# A helical minibinder on a Crp/Fnr family regulator

The binder covered a largely helical surface of a Crp/Fnr family transcriptional regulator from Holdemanella, where leucines and aromatic rings lay among charged side chains and exposed backbone. All structures and effects on binding described here were computed, and none was tested by experiment.

Target sequence: MNRKLFSKFLSENKELRDYIDAYYRKKLSEAIYRQQLMTMNGKNGAVCAFIYYLVGLFGREVKKGIFIDLQVTNDDIAGFCGVSTRNSVNRILRGLRQQGVITMVYHKILVLDVDYLKRYV

Starting binder, 93 residues: NVAEAQARFLIRAAIELLRQLIRFVEENGLSLDYTPFRAAIEDPSDDLAARQAFLREEAEEVIAFLEEAIRNGNDTPETRRHLRRFKNGKKAL

Predicted starting complex, target first:
Amino acid sequence: MNRKLFSKFLSENKELRDYIDAYYRKKLSEAIYRQQLMTMNGKNGAVCAFIYYLVGLFGREVKKGIFIDLQVTNDDIAGFCGVSTRNSVNRILRGLRQQGVITMVYHKILVLDVDYLKRYV
Amino acid sequence: NVAEAQARFLIRAAIELLRQLIRFVEENGLSLDYTPFRAAIEDPSDDLAARQAFLREEAEEVIAFLEEAIRNGNDTPETRRHLRRFKNGKKAL
Repeated sequence: MNRKLFSKFLSENKELRDYIDAYYRKKLSEAIYRQQLMTMNGKNGAVCAFIYYLVGLFGREVKKGIFIDLQVTNDDIAGFCGVSTRNSVNRILRGLRQQGVITMVYHKILVLDVDYLKRYV
Repeated sequence: NVAEAQARFLIRAAIELLRQLIRFVEENGLSLDYTPFRAAIEDPSDDLAARQAFLREEAEEVIAFLEEAIRNGNDTPETRRHLRRFKNGKKAL
């Protein structure tokens, strides 16, 4: 696309630029806040808050608890929570399984104790 | 970068919500125009904010569709679960 034509298009779409600019500022502020909150709660708390967040997006009530109907990798958790390694995520998840907070069903998370997770929100 | 990782995950999650919705709509014999959703799913852009904004607008259309489906007699726990998920997804995006 011609750079002059593209620049003219953007100048004629001020409302779209303003919307995208405001959206970016809002999302940046939310990301900074989430990162500060996860730092305050530690890595364990950050992972718990993330799992509770997934309950709201993909949760389905089942007999034993709330099934999260999305396959989530340790990389997803590490990236979202700002945890440096997959091994740290795996260690945190193992702790949650050992405490009876979560279990795994068909490679997806089943939340057994949602109130435990809510403590970090 | 954590903000970028979060945005990429939220986009992937929203796309999965749309895929699950399409399956639900087909299984229940409902009618929904998927053309905008395919455009959102197949968007090759790496402008994450624009993709999130587009997906948020599509989530609004899904919410209206599900509320109408409930009014028209499709008031089931599954329909209400999808409605709740899209309301939460819209807030996240």

The binder met this surface mainly through helices 1 and 4. Each mutant was made from the running best and compared with it.

## Around target Leu57 and Phe58

Mutating glutamine 20 to arginine, in helix 1, gave a design that ranked lower. Like glutamine, arginine rested on target Phe58 and hydrogen-bonded to the backbone of target Asp69, and it added a salt bridge with that aspartate. Binder Glu16 and Arg81, however, lost their packing on target Leu70 and Arg60, respectively, which may have outweighed the gain.

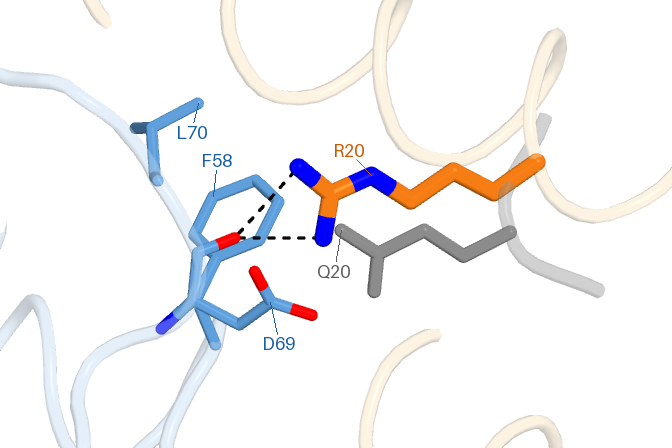
Glutamine 20 to arginine beside target Phe58, Asp69 and Leu70, with the old side chain gray, the new one orange and target residues blue. Throughout, dashed lines are the polar contacts of just the one model drawn; the text goes by what most predictions agree on, which may be fewer bonds.

Glycine 89 to leucine, in helix 4, ranked higher and became the running best. Both residues only grazed target Leu57, so the contacts did not explain the gain. Leucine's greater helix propensity may have contributed.

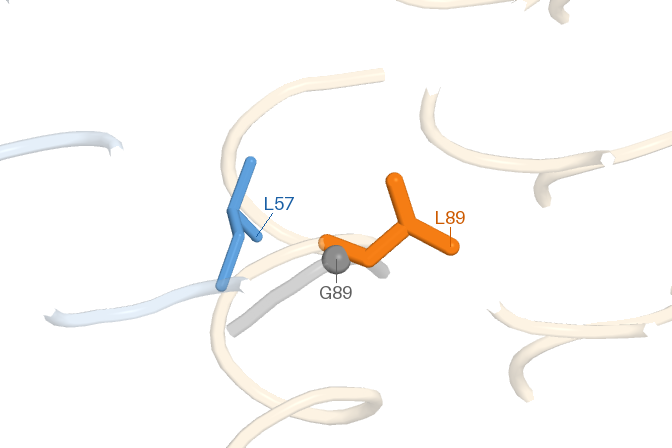
Glycine 89 to leucine beside target Leu57.

The calculation strongly disfavored arginine 85 to leucine, one turn earlier in that helix. Arginine had lain across target Leu57 and Phe58 while hydrogen-bonding to their backbone and that of Gly59. Leucine kept the packing but lacked both the reach and the polar tip, and either loss could have mattered.

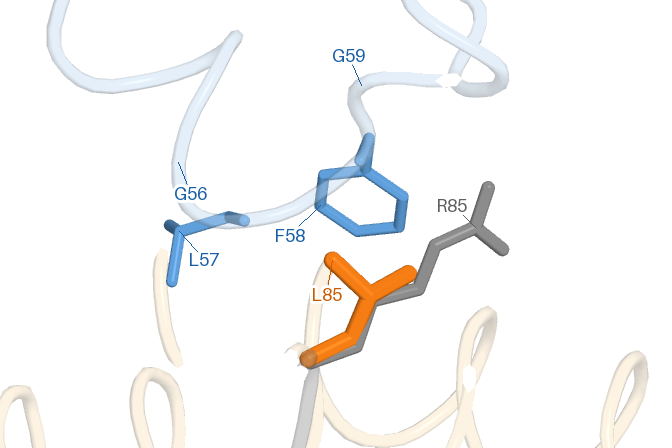
Arginine 85 to leucine beside target Gly56, Leu57, Phe58 and Gly59.

## From target Phe80 to Phe58

Glutamine 6 to arginine, early in helix 1, left the ranking essentially unchanged and was not kept. Both side chains packed on target Phe80 and hydrogen-bonded to its backbone, suggesting that either long hydrogen-bond donor could serve.

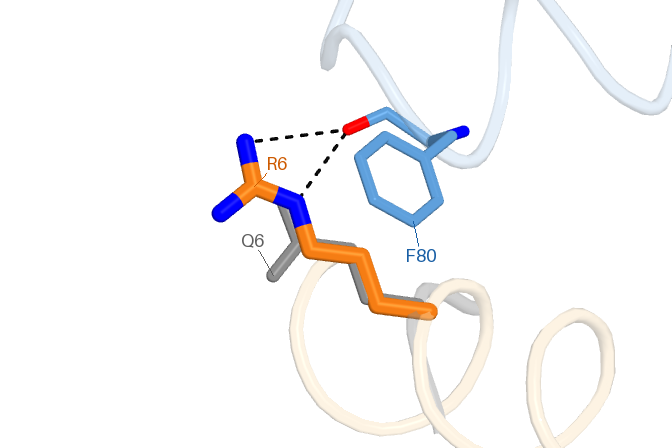
Glutamine 6 to arginine beside target Phe80.

The leucine 17 to phenylalanine mutant ranked lower. Leucine, in helix 1, had touched target Leu57 and Phe58, whereas the ring met Phe58 and Leu70. The binder shifted, and its Ala13 and Glu16 came off target Phe58, as though the ring were too bulky for the original fit.

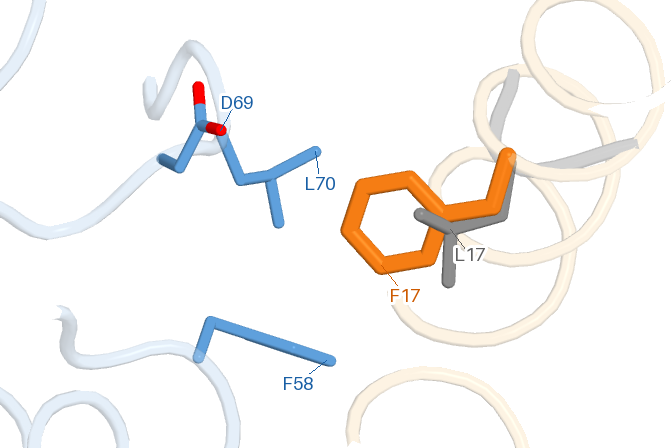
Leucine 17 to phenylalanine beside target Phe58, Asp69 and Leu70.

Arginine 85 to valine was also disfavored. The short, branched side chain retained only the packing on target Phe58, giving up Leu57 and the backbone hydrogen bonds. The binder moved as well, consistent with a need for greater reach at this position.

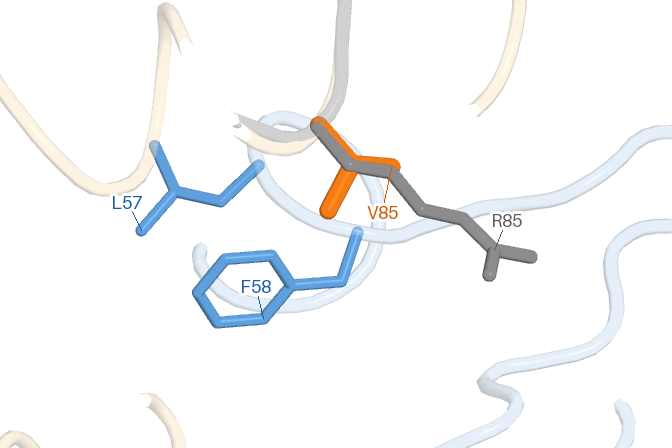
Arginine 85 to valine beside target Leu57 and Phe58.

With glutamine 6 changed to phenylalanine, the design ranked far lower. The ring packed against target Arg34, Tyr53 and Phe80 but could not hydrogen-bond to the Phe80 backbone. The pose shifted and binder Phe9 lost touch with target Phe80, so broader packing at position 6 apparently did not compensate.

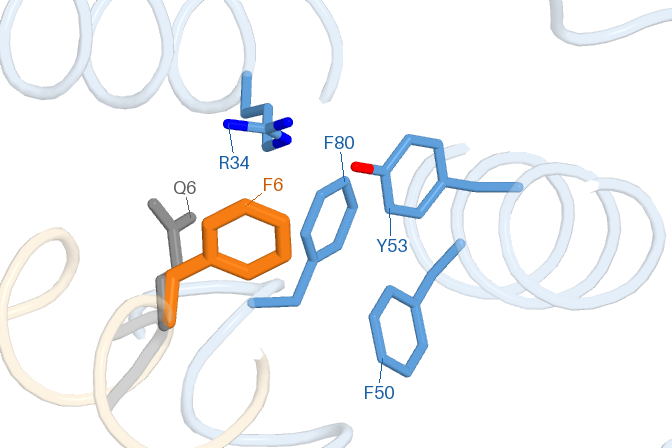
Glutamine 6 to phenylalanine among target Arg34, Phe50, Tyr53 and Phe80.

Glutamate 16 to tyrosine, in helix 1, brought another large drop in rank. Glutamate had packed on target Phe58 and Leu70; tyrosine kept Leu70 and hydrogen-bonded to the Asp69 backbone. Binder Gln20 lost its own bond to that backbone and its packing on Phe58, suggesting that the ring displaced a useful neighbor.

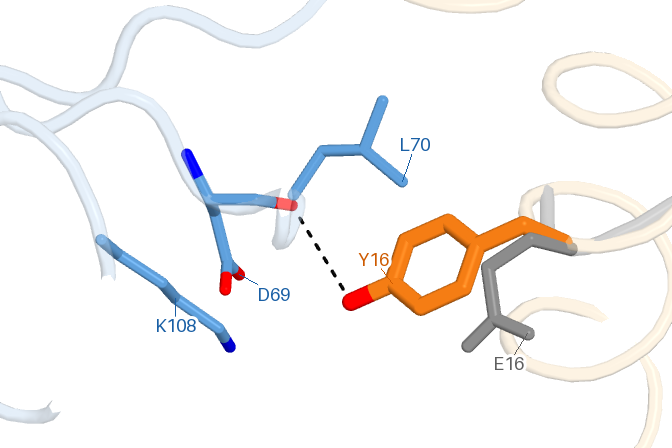
Glutamate 16 to tyrosine near target Asp69, Leu70 and Lys108.

## Near target Asp76 and Arg34

The arginine 12 to threonine mutant ranked below the running best. Arginine had reached from helix 1 to form a salt bridge with target Asp76, while the short, neutral threonine made no lasting contact. Binder Phe9 also lost its packing on Asp76, so the charge pair may have steadied this region.

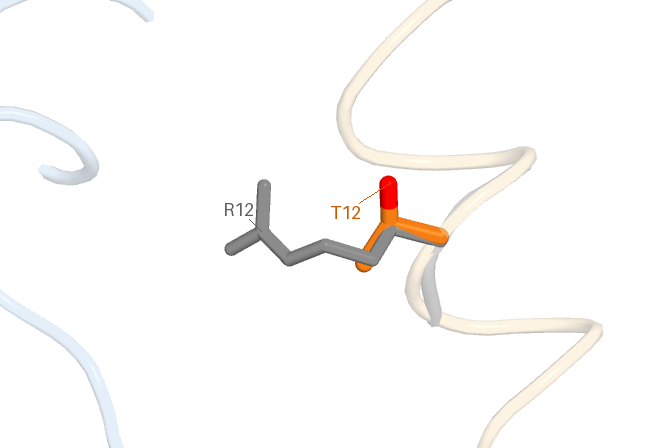
Arginine 12 to threonine, with no target residue close enough to be drawn.

Glutamine 6 to aspartate was heavily disfavored. Aspartate still touched target Phe80 and formed a salt bridge with target Arg34, but the backbone hydrogen bond disappeared. A carboxylate cannot donate to a carbonyl, and the new charge pair seemed a poor substitute.

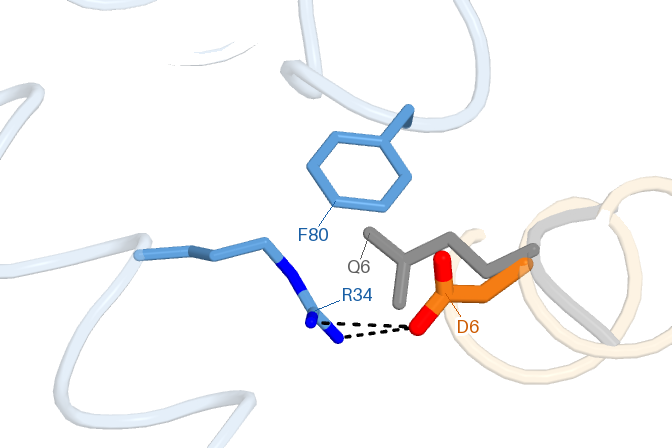
Glutamine 6 to aspartate beside target Arg34 and Phe80.

Changing glutamine 6 to tyrosine likewise ranked much lower. The ring packed on target Arg34, Tyr53 and Phe80 and hydrogen-bonded to Tyr53 instead of the Phe80 backbone. As with phenylalanine, the binder shifted and its Phe9 left target Phe80.

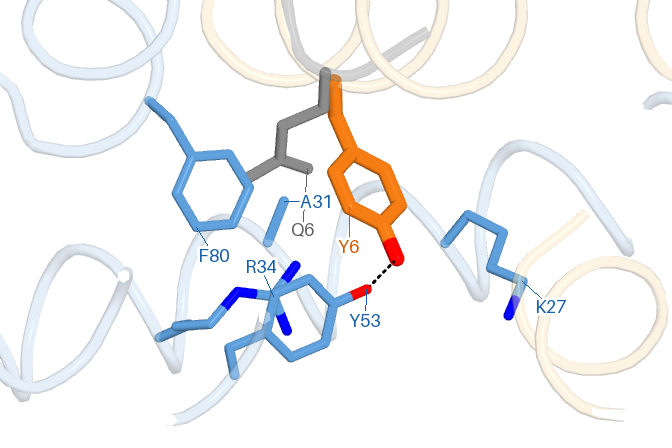
Glutamine 6 to tyrosine among target Lys27, Ala31, Arg34, Tyr53 and Phe80.

## The end of helix 4 and the Phe58 patch

Alanine 92 to leucine, at the end of helix 4, was favored and joined Leu89 in the running best. Alanine had touched target Tyr53, whereas leucine packed on Leu57, plausibly covering more nonpolar surface. Elsewhere, binder Val2 and Phe54 gained packing on target Gln35 and Arg3, respectively, so the benefit may not have been purely local.

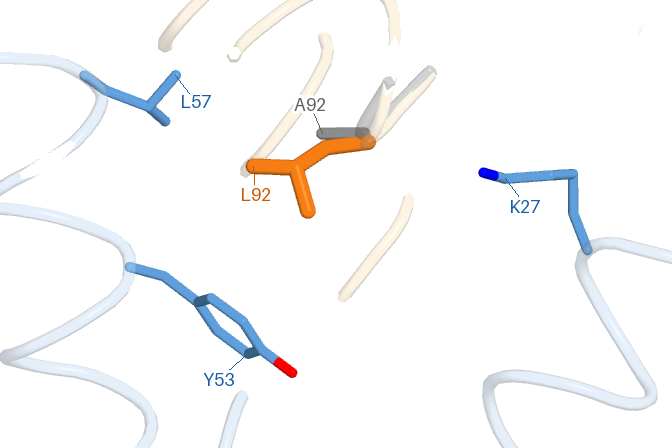
Alanine 92 to leucine near target Lys27, Tyr53 and Leu57.

Glutamine 20 to arginine, tried again with both leucines present, now ranked higher and was carried forward. In this background glutamine had only brushed target Phe58 and Asp69. Arginine restored the packing and the backbone hydrogen bond and added the Asp69 salt bridge. The reversal probably arose because arginine now replaced a loosely engaged residue, whereas earlier it had replaced a well-seated one.

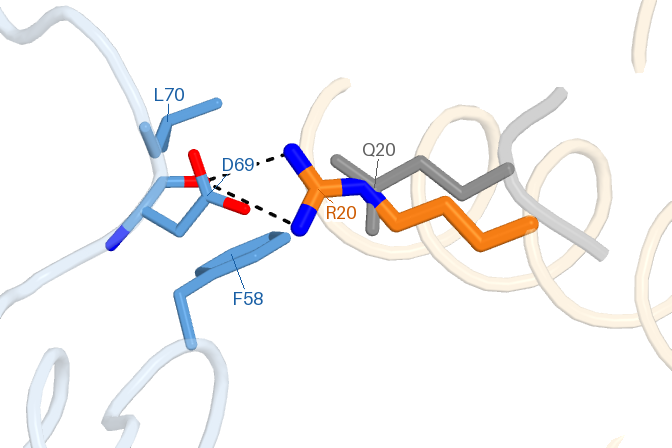
Glutamine 20 to arginine beside target Phe58, Asp69 and Leu70.

Arginine 85 to methionine ranked about level with the running best and was not adopted. Methionine preserved the packing on target Leu57 and Phe58, lost the backbone hydrogen bonds and removed a positive charge near target Arg60. Those bonds were thus dispensable here. A long, unbranched chain may have fitted better than leucine or valine, although those were tried in an earlier background.

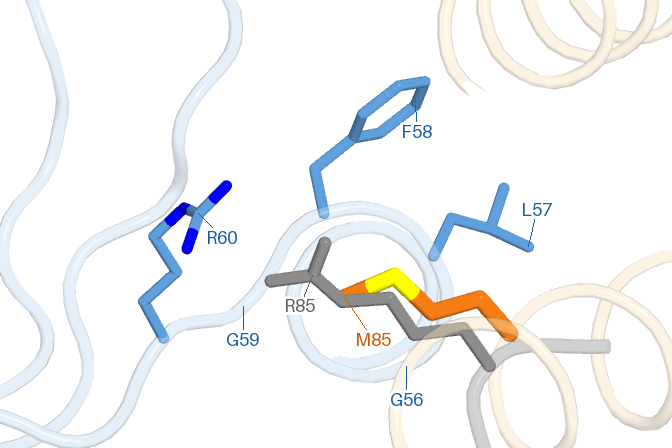
Arginine 85 to methionine beside target Gly56, Leu57, Phe58, Gly59 and Arg60.

The calculation disfavored leucine 92 to aspartate. Leucine by then packed on both target Tyr53 and Leu57; aspartate touched and hydrogen-bonded to Tyr53 but left Leu57. Like alanine, it failed to cover that residue, supporting a preference for a larger nonpolar side chain.

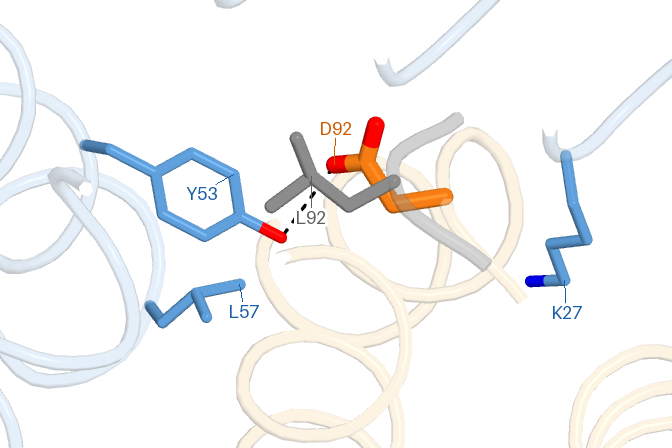
Leucine 92 to aspartate near target Lys27, Tyr53 and Leu57.

## Target Phe80 and the target's N-terminus

Glutamine 6 to methionine ranked far lower. Although similar to glutamine in size, methionine packed on target Arg34 and Phe80 without the backbone hydrogen bond, and binder Leu10 came off Phe80. Every disfavored residue at position 6 lacked that bond, which pointed to its loss, more than bulk, as the shared cause.

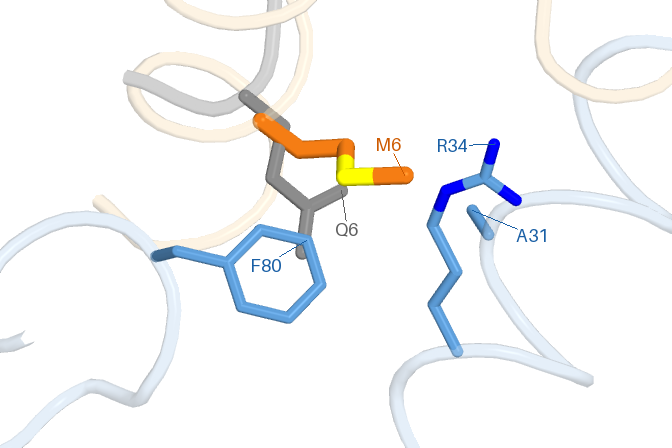
Glutamine 6 to methionine near target Ala31, Arg34 and Phe80.

Arginine 51 to leucine, in helix 3, made no appreciable difference to the rank and was not retained. Arginine had only skimmed target Arg3, and leucine had no stable contact. The pose shifted and binder Asp43 lost its salt bridge with Arg3, suggesting that this edge contributed little to predicted binding.

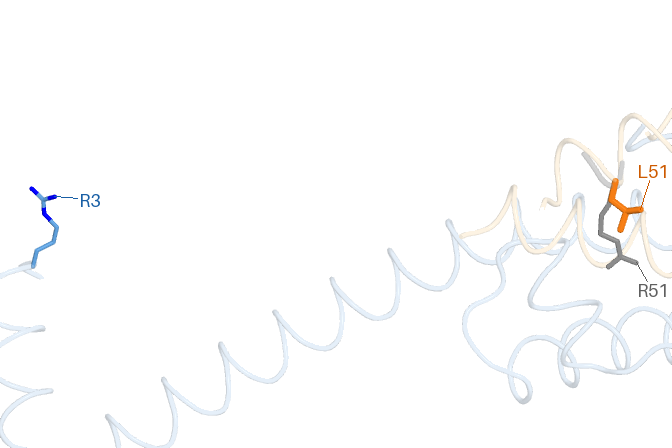
Arginine 51 to leucine near target Arg3.

## What the target asked of a binder

The overall best design combined glycine 89 to leucine, alanine 92 to leucine and glutamine 20 to arginine. It ranked far above the start, and its interface was predicted with confidence.

Final sequence: NVAEAQARFLIRAAIELLRRLIRFVEENGLSLDYTPFRAAIEDPSDDLAARQAFLREEAEEVIAFLEEAIRNGNDTPETRRHLRRFKNLKKLL

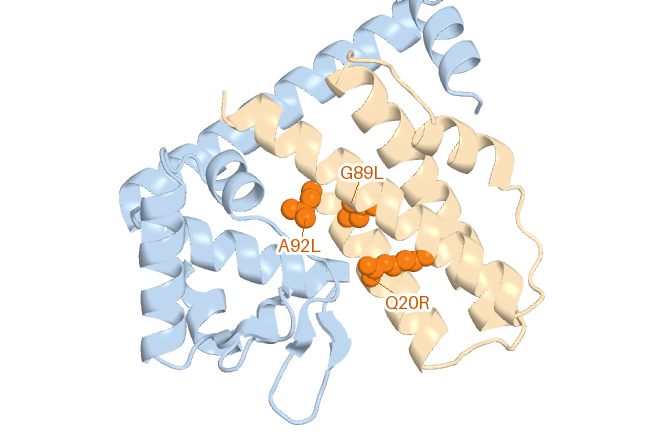
The final complex, with the target pale blue, the binder pale orange and the side chains that differ from the start shown as orange spheres.

The predictions favored a nonpolar center with well-placed polar contacts around it. In helix 1, Phe9, never mutated, lay against target Phe50, Leu54 and Phe80, while Ala13, Glu16 and Leu17 covered target Phe58. Position 6 called for glutamine or arginine to hydrogen-bond to the target Phe80 backbone. Arginine at 12 paired with target Asp76, and arginine at 20 with target Asp69, though the latter was favored only after the two leucines were installed.

In helix 4, the calculation preferred a long, flexible arginine or methionine at 85, leucine at 89 beside target Leu57, and leucine at 92 across target Tyr53 and Leu57. It argued against aromatic rings at binder positions 6, 16 and 17, aspartate or methionine at 6, threonine at 12, short branched side chains at 85, and aspartate at 92.